The target is the MPN domain of the UPF0758 protein HEAR2468 from Herminiimonas arsenicoxydans.

Target sequence: ALNSPQAVKQYLQLLLSGRAYESFVILFLDVKNRLIVCDEMFRGTLTHTSVYPREIVKAALGHNAASVILAHNHPSGTPEPSAADQTLTQALKQALMLIDVRVLDHFVVAGKQVYSFAEQGQL

Its site is largely helical. V57, L61, A95, L98 and I99 form a hydrophobic patch, bordered by the basic residues R54 and K58 and the acidic residues E55 and D100.

The starting design is a minibinder of 69 residues: SDEEMRAIYNQVAAGYVDVLRESKSPGLRRRARRLLARVVREAPQYFDPEQMAVLIGYVTSGLAEIDAQ

Modelled complex:
């Protein structure tokens, strides 16, 4: 059960820690904040190719999500988000707001460290 | 910025159109159509006239399908 920020962080660490490549995943949640599904939306660098608002909106609509949690990893081991990560987060928040889906947080997993946009006032 | 919002609206509208082309779910199609109608009403400035004609077409033809259900 993903019923606390700590439980979410632990799940994301299990899922994403140790990967040699960047992965971007979305946890789609229902109106009671229960997990509907965890989808891996792309692999590869976030700066170049891969996370389009078009595709995220389609997925959220298809899952009938009320909210989402965004997450990705930094194989480098540095948990702080890049400027590109921050720009992407804002674009996805704006796109999902248009379909009435809240972004609850964006987590960055780097080894044993987990950065939360919400906890750092950056969401 | 206006450029960022233009890009977002174009992406989101394309997603709504994708749902209308690809999904057979009446509920999902109805929701996508309502969302697209909102774009047409509230954000026409982000689309050129040819794009708007296409979006309006999806909104209006979908209303006929929804009413038939």

In binder helix 1, I8, Y9, V12 and Y16 cover the patch, Q11 hydrogen-bonds to the backbone of target R54, and D18 and E22 pair with the basic border. In helix 2, L28, R31 and L35 gather around target L61, while R38 forms a salt bridge with target D100.

Each round changes the best design so far, called the template. All structures and effects on binding are computed predictions, not measurements.

In round 1, the variant with A14D and Q45K is set against the template, and its predicted binding is indistinguishable. Binder D14 keeps alanine's contact with target R54 and adds a salt bridge to it, while loop position 45 stays off the target. Elsewhere, binder E22 loses its salt bridge to target K58, so gain and loss may cancel. Neither change is kept.

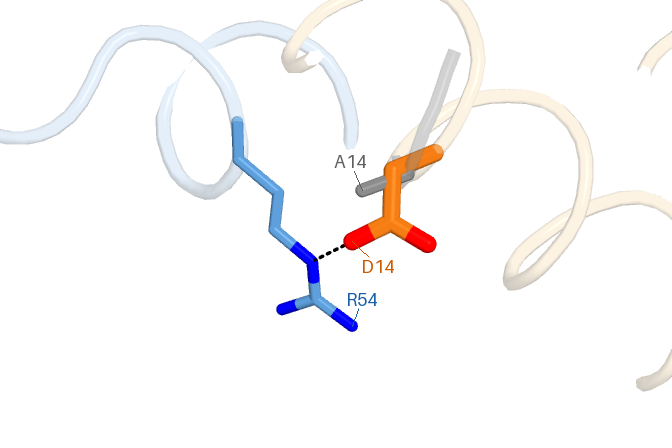
A14D beside target R54, with the old side chain in gray, the new one in orange and the target in blue. Throughout, dashed lines are the polar contacts of just the one model drawn; the text counts only contacts that most of the models share.

In round 2, the binder with Y9W is expected to bind far less avidly than the template. Both rings rest against target L98, so the contacts do not explain the loss. The larger indole may fit this part of the patch less well.

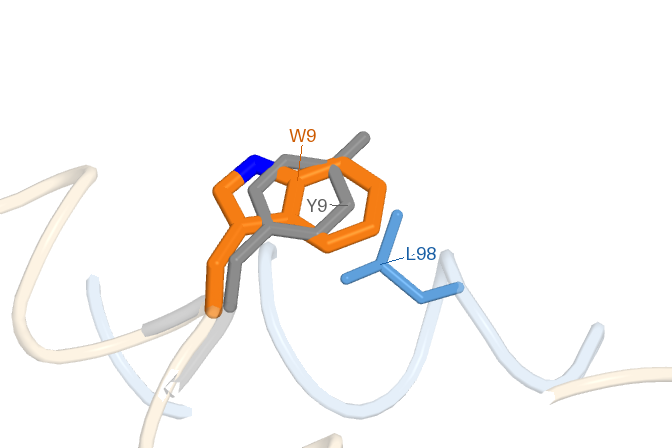
Y9W with target L98.

For D18E, in round 3, the prediction is a large setback. Binder D18 forms salt bridges with target R54 and K58 while lying near the acidic E55, whereas the variant cannot be placed reliably on the target. Glutamate preserves the charge but adds a methylene group, which suggests that reach matters within this charged cluster.

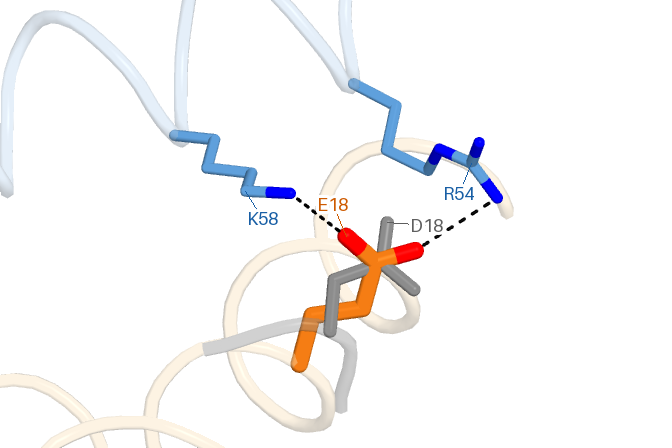
D18E with target R54 and K58.

Round 4 sets the L28I variant against the template, and its modelled binding is far inferior. Binder residue 28 shifts from target L61 to target G62, and binder D18 loses its salt bridge to target K58. New contacts from binder V19 to target K58 and L61 do not compensate. Isoleucine branches closer to the backbone than leucine and may be the wrong shape to reach L61.

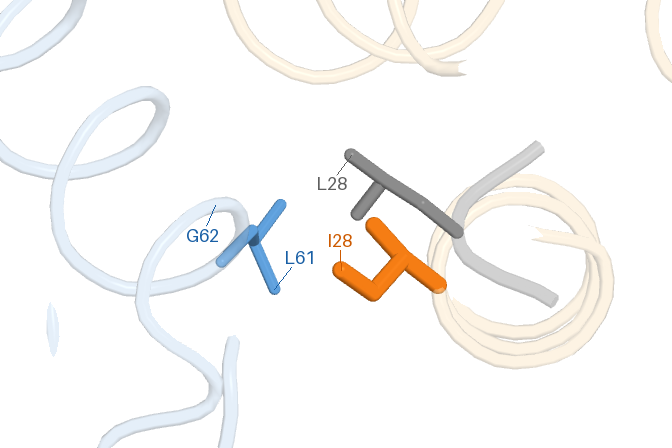
L28I with target L61 and G62.

With G15T, in round 5, the binder is predicted to bind much less avidly than the template. Binder G15 only grazes target R54 and K58, and the threonine variant has no dependable bound arrangement. Glycine probably lets helix 1 lie close to the target, leaving little room for a branched side chain.

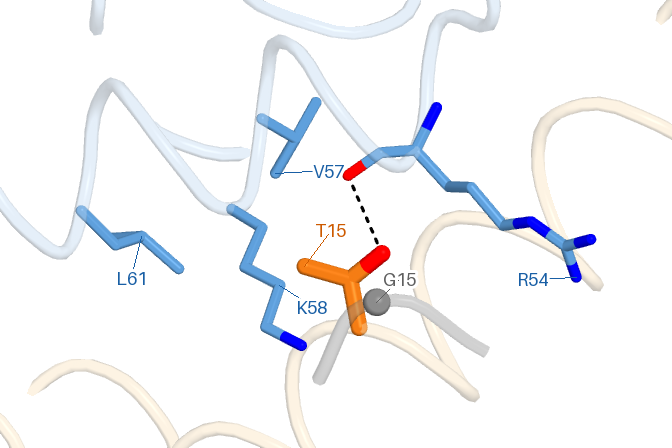
G15T with target R54, V57, K58 and L61.

The computed result for G62E, in round 6, is an improvement. This position lies in binder helix 3, and neither residue makes lasting contact with the target, so the interface offers no explanation. Glutamate favors a helix more than glycine does and may stabilize the binder's fold. The G62E variant becomes the template.

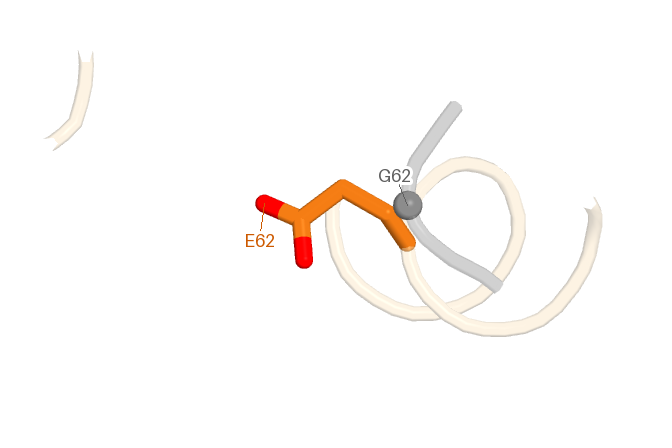
G62E on the binder, with no target residue near enough to draw.

In round 7, A14D alone is compared with the new template, and its predicted binding is far inferior. Binder A14 rests against target R54, but the aspartate variant yields no trustworthy complex. An acid beside an arginine looks complementary, yet that pairing is evidently not sufficient here. Aspartate's low helix propensity, or repulsion from binder D18 one turn away, may be a cost.

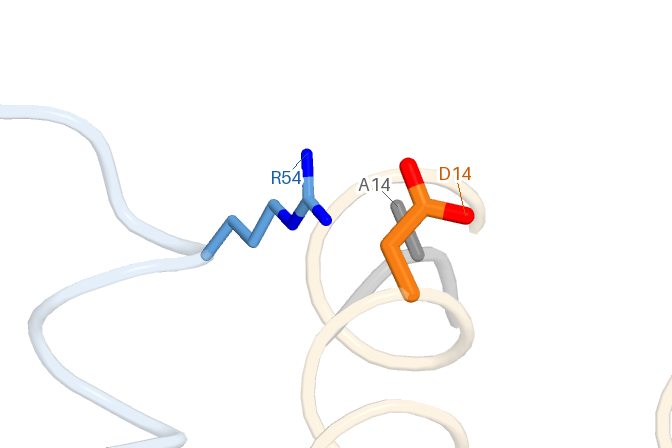
A14D with target R54.

Round 8 repeats L28I, now alongside G62E, and the binder is expected to bind far less avidly than the template. Binder residue 28 again moves from target L61 to target G62, and the salt bridge between binder D18 and target K58 again breaks. The repetition supports a preference for leucine's shape.

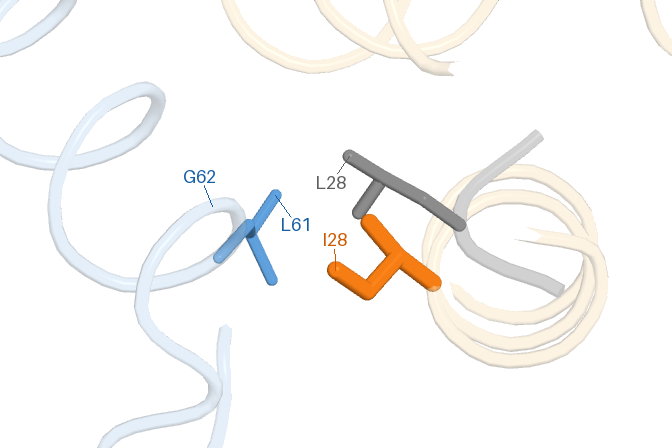
L28I beside target L61 and G62.

For D2N, in round 9, the modelled outcome is a large setback. Neither residue engages the target. Elsewhere, binder L35 leaves target L61 while binder V19 and R31 gain contacts, shifts that do not clearly explain the result. An acid near a helix's amino terminus complements the helix dipole, so removing the charge may weaken helix 1.

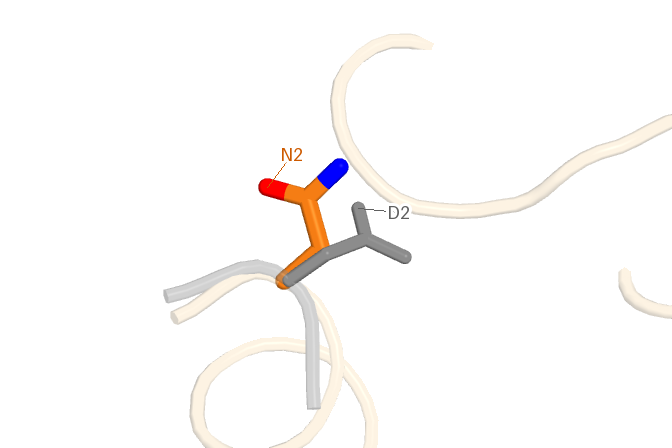
D2N, with no target residue close enough to show.

In round 10, the Q45K variant is set against the template, and its computed binding is much poorer. The loop residue has no stable target contact in either form. Binder M5 gains contact with target Q94 and binder R31 with target N64, while binder L35 parts from target L61. Any effect of the added positive charge appears to be indirect.

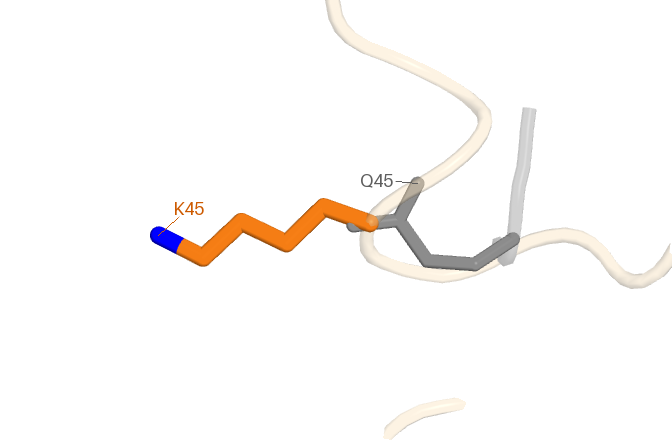
Q45K, with the old binder laid onto the new pose and no target residue near enough to draw.

Round 11 combines A14D and L28I, and this binder is predicted to bind far less avidly than the template. The original residues touch target R54 and L61, respectively, but the variant's position on the target is uncertain. Each change is unfavorable alone on this template, and neither rescues the other.

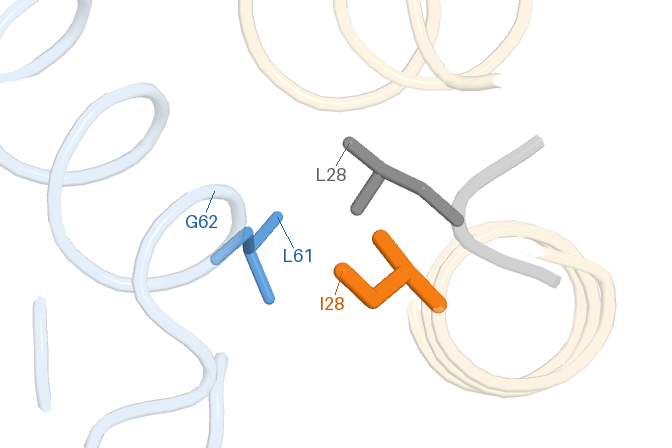
L28I shown with target L61 and G62.

Together, V17L and E42Q amount in round 12 to a neutral change in predicted binding. Binder positions 17, in helix 1, and 42, in helix 2, make no persistent target contact before or after, which may be why these conservative changes are tolerated. The template stays as it is.

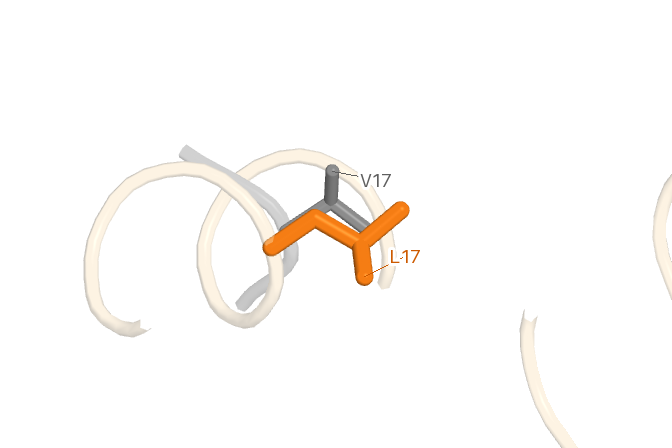
V17L, with no target residue within drawing range.

Round 13 compares the D67E variant with the template, and their modelled binding is about the same. This helix 3 position holds no contact with the target in either form. Lengthening an acid seems harmless here, unlike the same change at binder position 18. D67E is not carried forward.

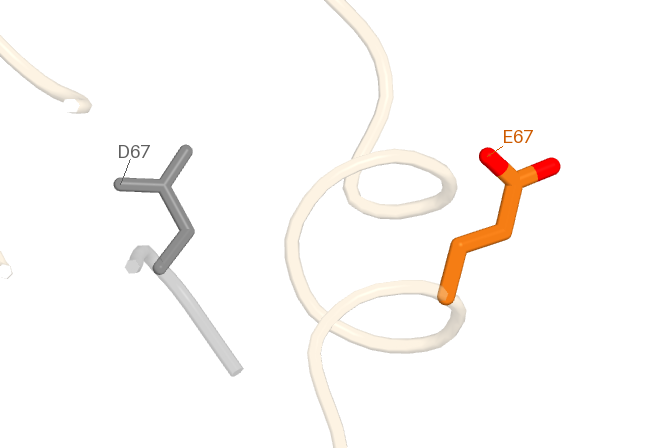
D67E, with the old binder superimposed on the new pose and no target residue close enough to show.

In round 14, the binder with Y9M and L28V is expected to bind much less avidly than the template. Binder M9 retains tyrosine's contact with target L98 and also reaches A95, but the shorter binder V28 loses target L61. Helix 1 contacts also shift, with binder I8 leaving target Q94 and A95 for P53. The loss at position 28 echoes L28I, although the effects of the two changes cannot be separated.

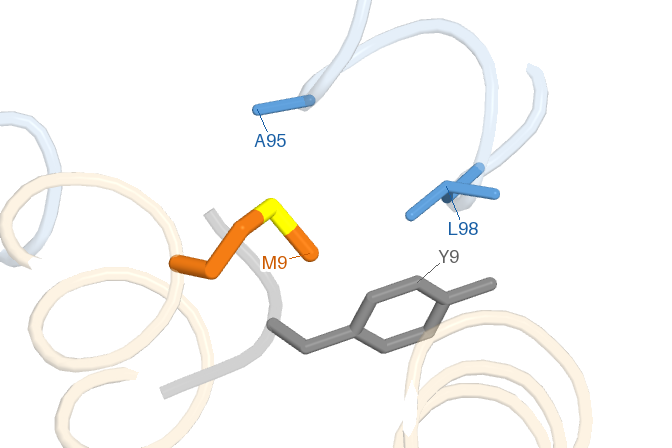
Y9M with target A95 and L98.

For G15A with E22I, in round 15, the prediction is a large setback. No reliable complex emerges, so the new contacts are unknown. Alanine adds bulk where the binder passes close to target R54 and K58, and isoleucine cannot replace binder E22's salt bridge to K58. Either change could be responsible.

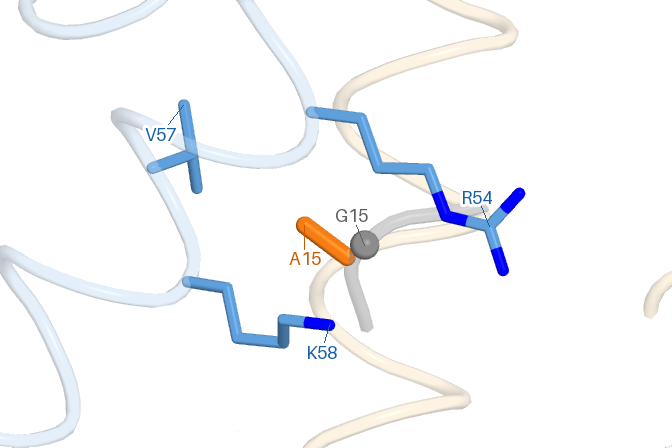
G15A with target R54, V57 and K58.

In round 16, the R31V variant is set against the template, and its predicted binding is far inferior. Binder R31 lies along target L61 and hydrogen-bonds to the backbone of target I99, while the variant finds no convincing placement. Valine is short and has no side-chain donor, so it probably fills neither role.

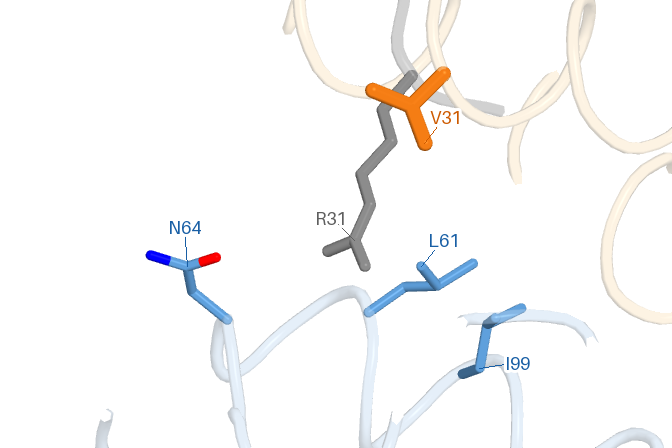
R31V with target L61, N64 and I99.

With A14D and Y16L, in round 17, the binder is predicted to bind more avidly than the template. Binder D14 adds a salt bridge to target R54. Where binder Y16 presses against target V57, L61 and I99, the smaller L16 only brushes L61 and I99. Binder L35 loses target L61 here too, so that loss alone is unlikely to explain earlier setbacks.

Because A14D alone fares poorly on the same template, Y16L makes the difference when D14 is present, perhaps by letting helix 1 settle into a position that suits the salt bridge. Y16L is not tested alone. Both changes enter the template.

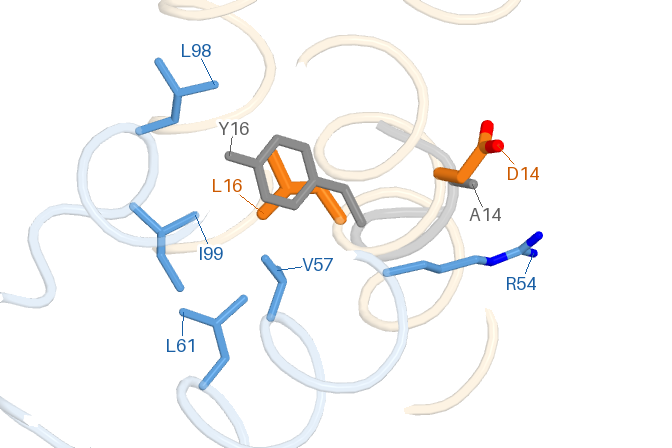
Y16L and A14D with target R54, V57, L61, L98 and I99.

For G15E with R31M, in round 18, the computed outcome is a large setback. Binder E15 contacts target V57 and K58 and forms a salt bridge with R54, but binder D14 loses its own bridge to that arginine, suggesting that the acids compete. Binder M31 scarcely reaches target L61 and lacks the hydrogen bond to target I99. Either change may contribute, and neither is kept.

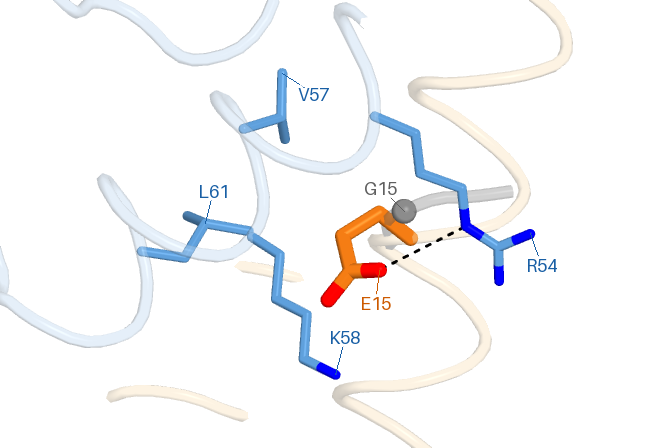
G15E with target R54, V57, K58 and L61.

The best design overall comes from round 17 and carries A14D, Y16L and G62E. Its interface is modelled with confidence, and its predicted binding is far better than that of the starting design.

Final sequence: SDEEMRAIYNQVADGLVDVLRESKSPGLRRRARRLLARVVREAPQYFDPEQMAVLIGYVTSELAEIDAQ

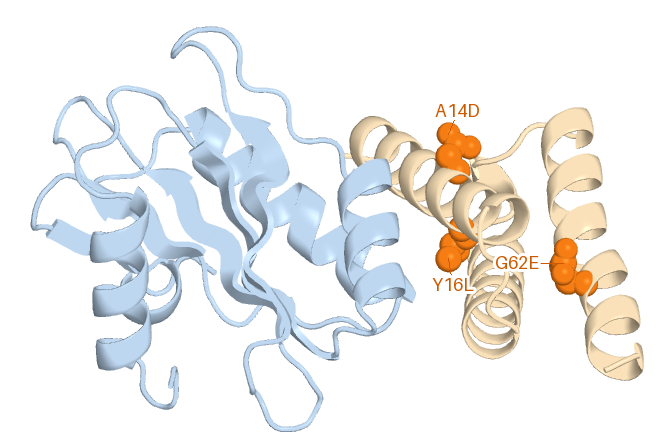
The whole final complex, with the target in pale blue, the binder in pale orange and the side chains that differ from the start as orange spheres.

The predictions favor a binder that covers the hydrophobic patch with closely fitted side chains. Binder I8, Y9 and V12 lie over the region of target A95 and L98, binder L28 meets target L61, and binder L35 meets target I99. Long polar side chains at binder Q11, R31 and R38 hydrogen-bond to the target backbone at R54, I99 and L98, respectively, and R38 also pairs with target D100.

Facing target R54 and K58, the favored residues are acids, with a short aspartate at binder position 18 and a glutamate at 22, alongside a glycine at 15. Aspartate at 14 improves predicted binding only in combination with leucine at 16. Away from the interface, glutamate is preferred to glycine at binder position 62.

The predictions disfavor tryptophan at binder position 9, a longer acid at 18, and every tested variant with a side chain at 15, a β-branched residue at 28 or a nonpolar replacement for R31. They also disfavor D2N and Q45K as single changes, both of which make the binder more positive without touching the target.